Antibody variants against a DUF6922 domain-containing protein

The target is a DUF6922 domain-containing protein from Candidatus Nomurabacteria.

Target sequence: MNINKNIPFSIKRLFWDVNKEKLNTNLHKKNIIERILNYGVLADWKWLSSVYNKKEILETINSKDKFNRKNIRQGASHLASILFK

Starting antibody Fv, with heavy (HC) and light (LC) chains each numbered sequentially: VH: DVQLQESGPSLVKPSQTLSLTCSVTGDSVTSGYWSWIRKFPGNRLEYMGYVSSSGSTNYNPSLKSRISITRDTSKNQYYLDLNSVTTEDTATYYCANLMRYYWGQGTLVTVSA VL: DIVLTQSPATLSVTPGNSVSLSCRASQSISFFLHWYQQKSHESPRLLIKAATTRDSGIPSRFSGSGSGTDFTLSINSVETEDFGMYFCQQEFTENFTFGGGTKLEIK

A model of the two together, with the target as the first chain:
């Protein structure tokens, strides 16, 4: 059971298209992982690994939508697979 | 359906404290980052600071010694206090949520003897 | 502070022509740049967020490009309603800053 963690400004800025003050690290895990991997800087990736374990991150990297498409950019997916092995 | 409305005096004397209120409807000041911005004659915009959902503040370093931004969650309002004003503080003052892109209508404040 | 330098300061254009407005950051801000329009006696109106994403209801003649330090707002086939001030604003740090603005006026 994970405690909801405070989300720093540097992460919240990545959610320009939603009400970022409603973000919850437990409820929105997939969205948070995807946004950071796609748009975050390396310091944001460090925060990500402090909140979620490697299994959670890799499961998100490998997930697909209903059209069998990944939501992570190919370059970010490749780098994350190397870093979180 | 989110609205921000500035209120306060339109004229303030030098050396006094400029005090403004932002009334928020359609959203709660307990959520988000609630800012003050001013536009000087000549159309230059300056971010002044915010108060966050936790009550923490961030101030533009150029104003840090003179500015206070506070909130009253029971009234769903937040406030600007700018101390020791001079004529150079004459501007249109906006309340805004810059991370969600809401702006008030602005209120002109003139600092004059 | 991150300084945003907008150019030109004033841009005169005949309606129907296209223009580009520049915003240059004093350091890399990645894509955390927003564009606003402000007409006389109005509040700023968001046009483009995150360098390239048009806000809901903004006409497709407005587009944004760039990343890092160099950003451009393009207006294809300017209309009379487009005249006014244009500002860029960075969200890279929580000490937000604005550019000095570009005035778009009728030639």
């Amino acid at each position: 059971m994970n405690i909801n963690k405070n989300i720093p400004f540097s992460i919240k800025r990545l959610f320009w298209d939603v009400n970022k003050e409603k973000l919850n690290t437990n409820l929105h895990k997939k969205n948070i992982i995807e946004r950071i991997l796609n748009y975050g800087v390396l310091a944001d990736w460090k925060w990500l690994s402090s909140v979620y374990n490697k299994k959670e991150i890799l499961e998100t990297i490998n997930s697909k939508d209903k059209f069998n498409r990944k939501n992570i950019r190919q370059g970010a997916s490749h780098l994350a697979s190397i870093l979180f092995k | 359906d989110v609205q921000l409305q500035e209120s306060g005096p339109s004229l303030v004397k030098p050396s006094q404290t400029l005090s403004l209120t932002c009334s928020v409807t359609g959203d709660s000041v307990t959520s988000g980052y609630w800012s003050w911005i001013r536009k000087f004659p000549g159309n230059r915009l300056e971010y002044m600071g915010y108060v966050s959902s936790s009550g923490s503040t961030n101030y533009n370093p150029s104003l840090k010694s003179r500015i206070s931004i506070t909130r009253d969650t029971s009234k769903n309002q937040y406030y600007l206090d700018l101390n020791s004003v001079t004529t150079e503080d004459t501007a249109t003052y906006y309340c805004a949520n810059l991370m969600r892109y809401y702006w008030g209508q602005g209120t002109l404040v003139t600092v004059s003897a | 502070d991150i300084v945003l330098t907008q150019s030109p300061a004033t841009l005169s254009v005949t309606p129907g022509n296209s223009v580009s407005l520049s915003c240059r950051a004093s350091q890399s801000i990645s894509f955390f740049l927003h564009w606003y329009q402000q007409k006389s006696h109005e509040s700023p109106r968001l046009l483009i967020k995150a360098a390239t994403t048009r806000d809901s209801g903004i006409p497709s003649r407005f587009s944004g490009s760039g990343s890092g330090t160099d950003f451009t707002l393009s207006i294809n086939s300017v209309e009379t309603e487009d005249f006014g001030m244009y500002f860029c604003q960075q969200e890279f740090t929580e000490n937000f800053t604005f550019g000095g603005g570009t005035k778009l006026e009728i030639k």

All structures and binding outcomes here are computed predictions, and none has been checked by experiment.

1. Q: What follows from changing LC Lys49 to Arg and LC Glu91 to Lys? A: The modelled interaction gets weaker. In the parent, meaning the best design so far, Lys49 rests against target Trp16 and Glu91 against target Arg13. The variant cannot be placed reliably. Lysine may be repelled by Arg13, though neither mutation is tested alone.

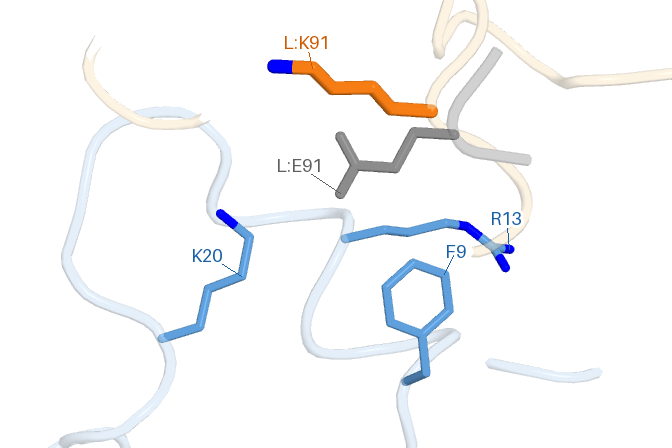
LC Glu91 to Lys, with the old side chain gray, the new one orange, and target Phe9, Arg13 and Lys20 blue. Only one of the repeated predictions is pictured each time, with dashes for its possible hydrogen bonds; only those that persist from model to model count as bonds in the text.

2. Q: What about LC Phe31 to Pro with LC Thr93 to Leu? A: The pair weakens the modelled interaction. Phe31 lies against target Trp16 and Tyr39, while Thr93 only grazes target Phe9. No dependable pose emerges, but proline could remove packing or distort the loop.

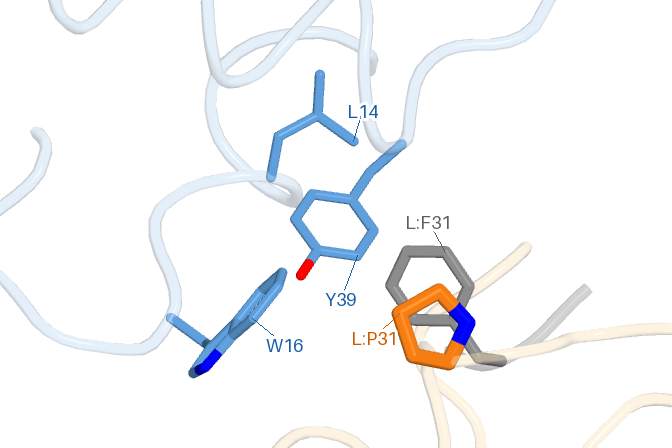
LC Phe31 to Pro beside target Leu14, Trp16 and Tyr39.

3. Q: How does LC Thr93 to Ile fare alone? A: Predicted binding is weaker. Threonine's marginal contact with target Phe9 does not explain this, and the variant's placement is uncertain.

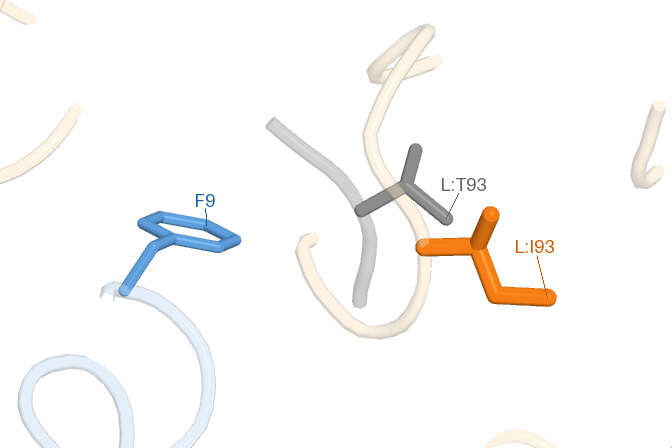
LC Thr93 to Ile near target Phe9.

4. Q: What happens with HC Ser31 to Thr, LC Glu91 to Lys and LC Thr93 to Asp? A: The modelled interaction weakens. Ser31 and Thr93 only brush target Glu21 and Phe9, respectively, whereas Glu91 packs against target Arg13. Repulsion between Lys91 and Arg13 is again plausible, but there is no reliable structure to confirm it.

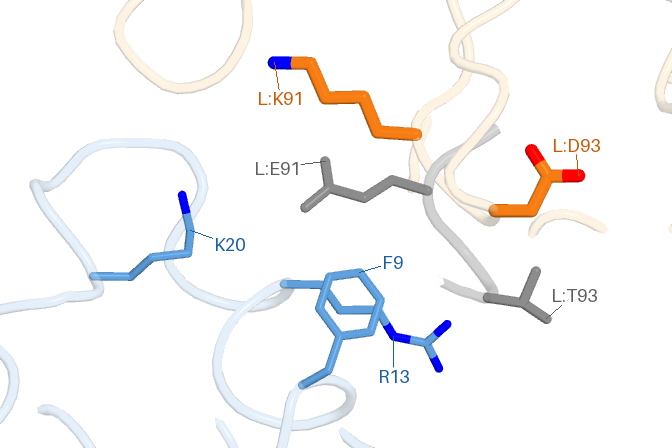
LC Glu91 to Lys and Thr93 to Asp, with target Phe9, Arg13 and Lys20.

5. Q: What does LC Phe31 to Ile do? A: It strengthens the modelled interaction, and this variant becomes the parent. Sitting in CDR-L1, isoleucine meets target Trp16 and Tyr39 just as phenylalanine does. The partners are unchanged, so the smaller, branched hydrophobic side chain may simply fit these rings better.

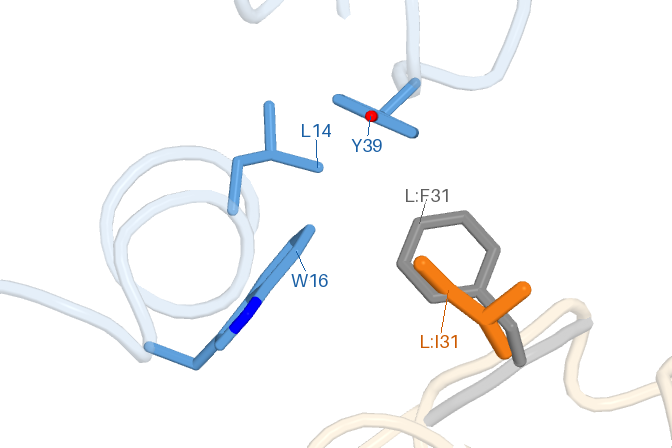
LC Phe31 to Ile beside target Leu14, Trp16 and Tyr39.

6. Q: What comes of HC Ser53 to Asp with LC Glu91 to Ala? A: The modelled interaction gets stronger, and both mutations carry forward. In CDR-H2, Ser53 has no steady partner, whereas Asp53 forms a salt bridge with target Lys12. Ala91 only skims target Phe9 and Arg13, where glutamate packs, and HC Tyr101 gains a hydrogen bond to the backbone of target Trp16. Either the charge pairing or reduced crowding could be responsible.

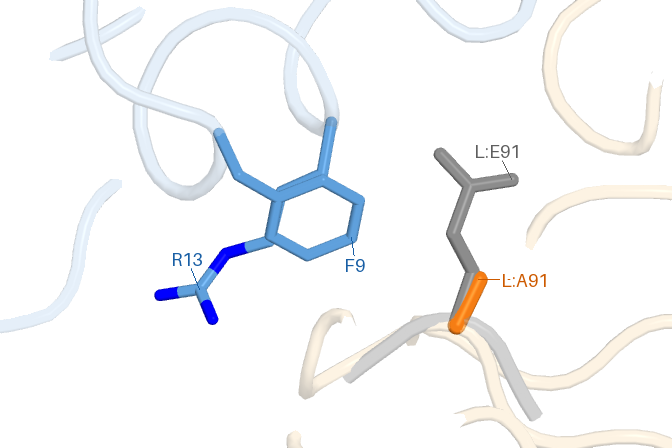
LC Glu91 to Ala near target Phe9 and Arg13.

7. Q: How do LC Phe32 to Leu and LC Phe96 to Gly compare with the parent? A: They give a weaker modelled interaction. Leu32 keeps target Arg13 and Trp16 but loses Leu14, and Gly96 gives up the contact with target Phe9. HC Tyr33 also loses its packing against target Lys12. The smaller residues probably leave hydrophobic surface uncovered.

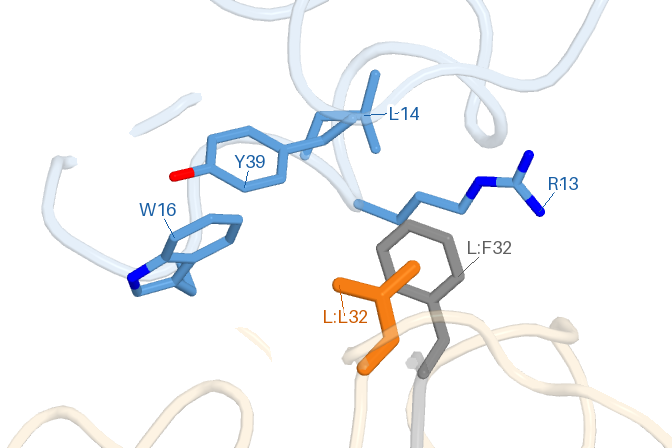
LC Phe32 to Leu with target Arg13, Leu14, Trp16 and Tyr39.

8. Q: What is the effect of LC Phe96 to Ile? A: The modelled interaction becomes much weaker. The parent's CDR-L3 ring sits against target Phe9, and the variant has no trustworthy pose. Because isoleucine is also hydrophobic, the ring's size or flat shape seems to matter.

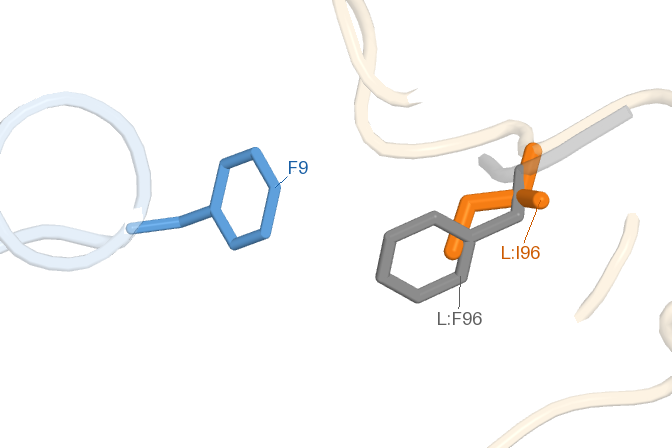
LC Phe96 to Ile, overlaid on the parent's pose, with target Phe9.

9. Q: What about HC Gly32 to Tyr with LC Phe92 to Trp? A: Predicted binding weakens sharply. Gly32 lies at the edge of target Glu21, while Phe92 packs against target Arg13 and Val41 and hydrogen-bonds to Arg13 through its backbone. The new contacts are uncertain. Tyrosine may not fit in glycine's place, but the pair does not separate the causes.

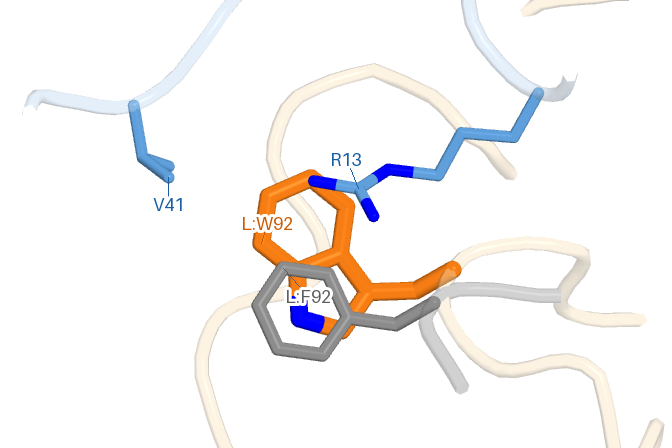
LC Phe92 to Trp beside target Arg13 and Val41.

10. Q: What results from LC Thr93 to Phe and LC Phe96 to Leu? A: A much weaker modelled interaction results. Both original residues face target Phe9, although only Phe96 packs against it. The variant finds no convincing placement, consistent with a need for the ring at 96, though bulk at 93 may also contribute.

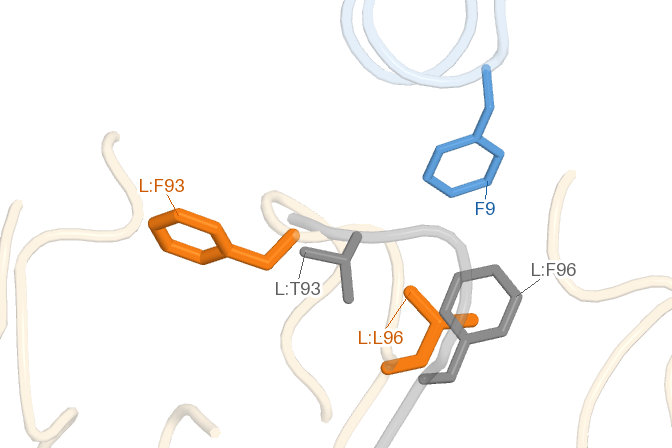
LC Phe96 to Leu and Thr93 to Phe near target Phe9.

11. Q: How do HC Gly32 to Arg, HC Tyr33 to Arg and HC Arg100 to Gln fare? A: Together they greatly weaken the modelled interaction. In the parent, Gly32 grazes target Glu21, Tyr33 leans on target Lys12, and Arg100 hydrogen-bonds to target Asn19 and forms a salt bridge with Glu21. The variant's pose is unresolved, so positive charge near Lys12 and the missing bridge are only possible causes.

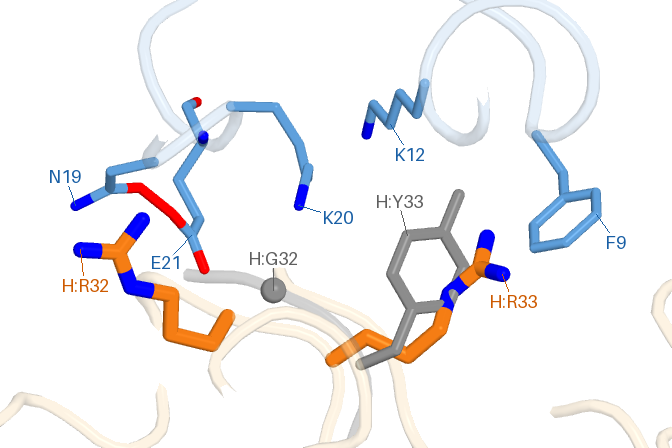
HC Tyr33 to Arg and Gly32 to Arg, overlaid on the parent's pose, with target Phe9, Lys12 and Glu21.

12. Q: What happens with HC Tyr33 to Ser and LC Thr93 to Ser? A: The modelled interaction is far weaker. Serine removes the CDR-H1 ring that rests on target Lys12, while the mutation at 93 trims a residue scarcely touching target Phe9. Losing the ring seems the likelier cause, although no reliable pose shows it.

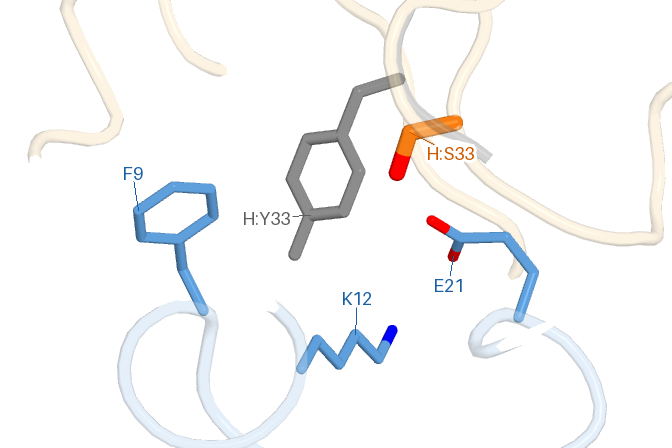
HC Tyr33 to Ser with target Phe9, Lys12 and Glu21.

13. Q: What does HC Asn97 to His do? A: It makes the modelled interaction much weaker. Asn97 has no steady target contact and the variant cannot be placed with confidence, so contacts offer no explanation. Asparagine might help shape CDR-H3.

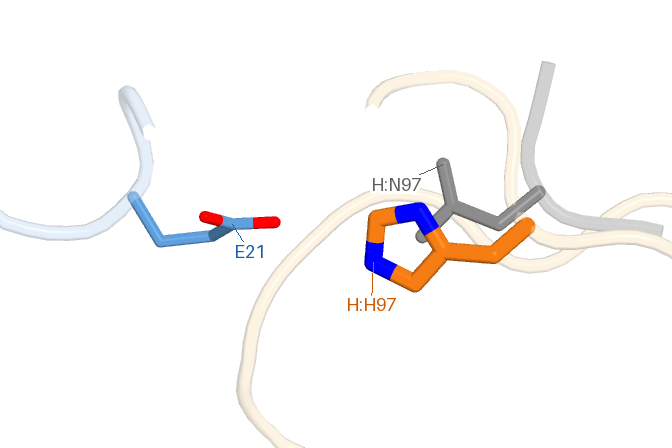
HC Asn97 to His, overlaid on the parent's pose, with target Glu21.

14. Q: What follows from HC Arg100 to Glu, LC Ser30 to Gln and LC Phe92 to Trp? A: The modelled interaction grows stronger, and all three enter the parent. Glu100 trades arginine's bonds to target Asn19 and Glu21 for a salt bridge with target Lys20 and a hydrogen bond to its backbone, despite lying near the like charge of Glu21. Gln30 hydrogen-bonds to the backbone of target Tyr39, where serine has no steady contact, and LC Phe32 gains packing against Tyr39. Trp92 retains the contacts with target Arg13 and Val41. No single mutation can take the credit.

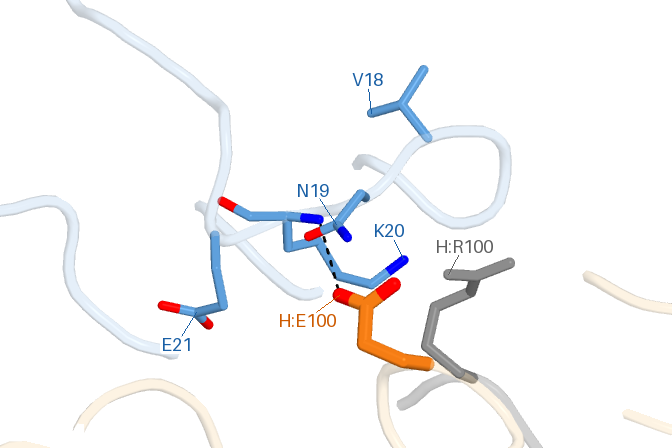
HC Arg100 to Glu with target Val18, Asn19, Lys20 and Glu21.

15. Q: How does HC Tyr101 to Lys fare? A: Predicted binding is much weaker. This CDR-H3 tyrosine hydrogen-bonds to the backbone of target Trp16. The variant lacks a dependable pose, suggesting that a flexible, charged chain cannot replace a hydroxyl held on a rigid ring.

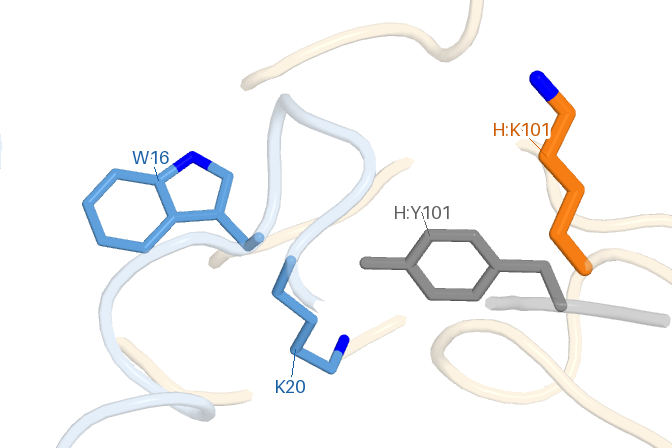
HC Tyr101 to Lys near target Trp16 and Lys20.

16. Q: What about HC Tyr33 to Trp, HC Glu100 to Gln and LC Thr93 to Ser? A: The modelled interaction weakens greatly. Trp33 keeps tyrosine's current partner, target Phe9, and adds Lys12, while Ser93 still grazes Phe9. Gln100 gains a hydrogen bond to target Asn19 but loses the Lys20 salt bridge. Elsewhere, LC Gln30 and Phe32 lose target Tyr39, and target Glu21 gains a hydrogen bond from HC Asn97 and lies near HC Asp27 instead of Asp53. The losses apparently outweigh the gains.

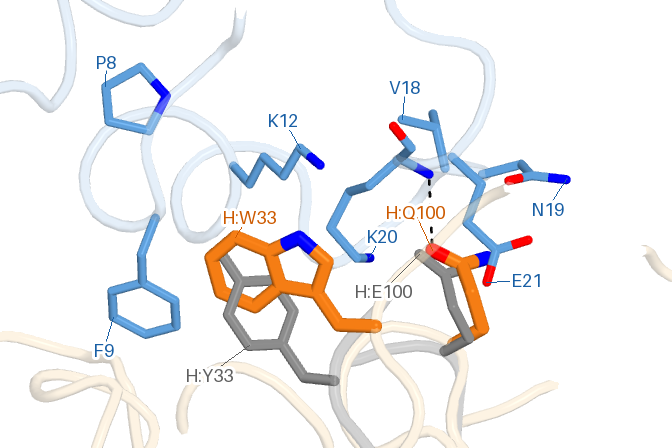
HC Glu100 to Gln and Tyr33 to Trp, with target Phe9, Lys12, Asn19, Lys20 and Glu21.

17. Q: What comes of LC Ala91 to Ser with LC Trp92 to Phe? A: The modelled interaction gets weaker. Ser91, like alanine, only skims target Phe9 and Arg13. Phe92 holds Arg13 but loses target Val41, and LC Phe32 loses target Tyr39, although HC Met99 gains Arg13. The larger ring may support this edge of the interface, but serine's share is unknown.

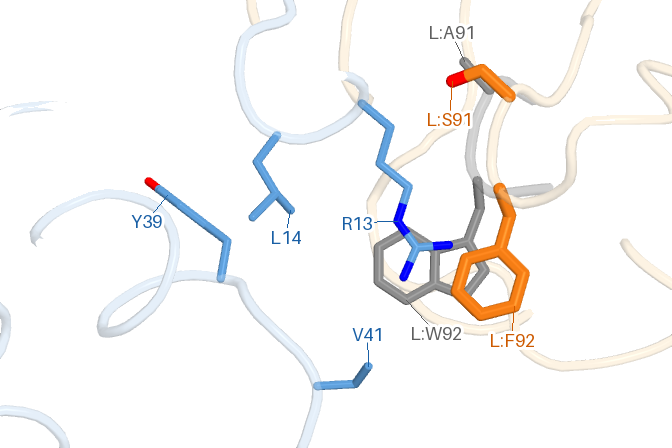
LC Trp92 to Phe and Ala91 to Ser, with target Arg13, Leu14, Tyr39 and Val41.

18. Q: What happens with HC Gly32 to Glu, HC Asp53 to Phe and LC Ala91 to Leu? A: The modelled interaction is far weaker. In the parent, Gly32 and Asp53 lie near target Glu21, and Ala91 brushes target Phe9 and Arg13. Without a reliable pose, repulsion between Glu32 and Glu21 and crowding by the larger side chains remain guesses.

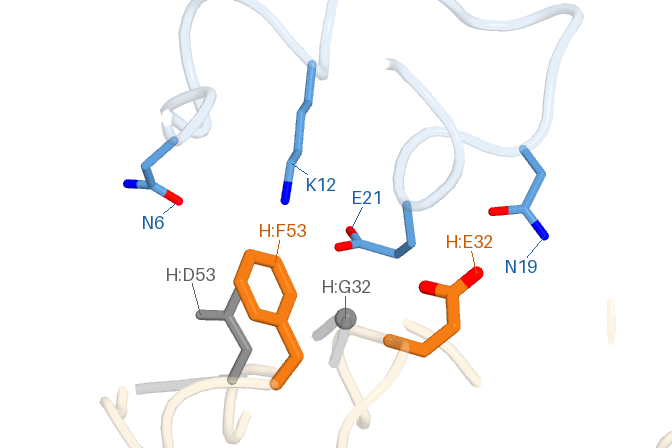
HC Asp53 to Phe and Gly32 to Glu, overlaid on the parent's pose, with target Asn6, Lys12, Asn19 and Glu21.

The best design is variant 14, carrying HC Ser53 to Asp and Arg100 to Glu, plus LC Ser30 to Gln, Phe31 to Ile, Glu91 to Ala and Phe92 to Trp. Its modelled interaction is far stronger than the starting design's, and its interface is predicted with moderate confidence.

Final sequence: VH: DVQLQESGPSLVKPSQTLSLTCSVTGDSVTSGYWSWIRKFPGNRLEYMGYVSDSGSTNYNPSLKSRISITRDTSKNQYYLDLNSVTTEDTATYYCANLMEYYWGQGTLVTVSA VL: DIVLTQSPATLSVTPGNSVSLSCRASQSIQIFLHWYQQKSHESPRLLIKAATTRDSGIPSRFSGSGSGTDFTLSINSVETEDFGMYFCQQAWTENFTFGGGTKLEIK

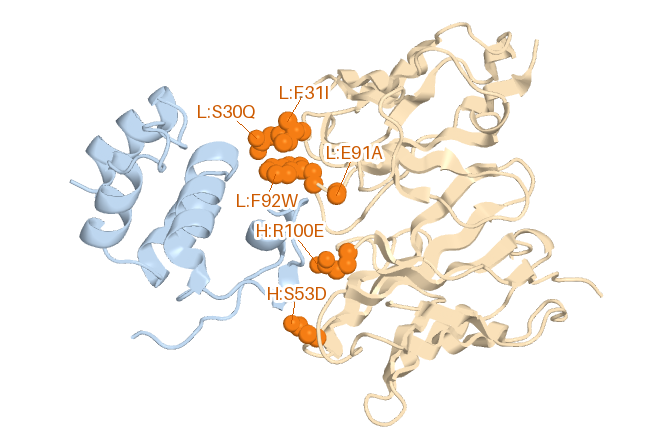
The final complex, with the target pale blue, the binder pale orange and side chains that differ from the start as orange spheres.

What does this target want from a binder? The predictions favor aromatic rings at LC Phe96 and HC Tyr33 around target Phe9, alongside HC Met99. Around target Trp16 and Tyr39, they favor hydrophobic packing from LC Ile31 and Phe32, with HC Tyr101 and LC Gln30 hydrogen-bonding to the target backbone. Near target Arg13, the preferred combination is a small residue at LC 91 and a large ring at LC 92 that also reaches target Val41. Acidic residues at HC 100 and 53 are favored only as parts of combined changes: Glu100 pairs with target Lys20, while Asp53's earlier bridge to target Lys12 is absent from the final model.

The predictions argue against removing the LC Phe96 ring, and against lysine at HC 101, histidine at HC 97 or isoleucine at LC 93. Less certainly, because these appear only with other mutations, they disfavor lysine at LC 91 and replacing HC Gly32 or Tyr33.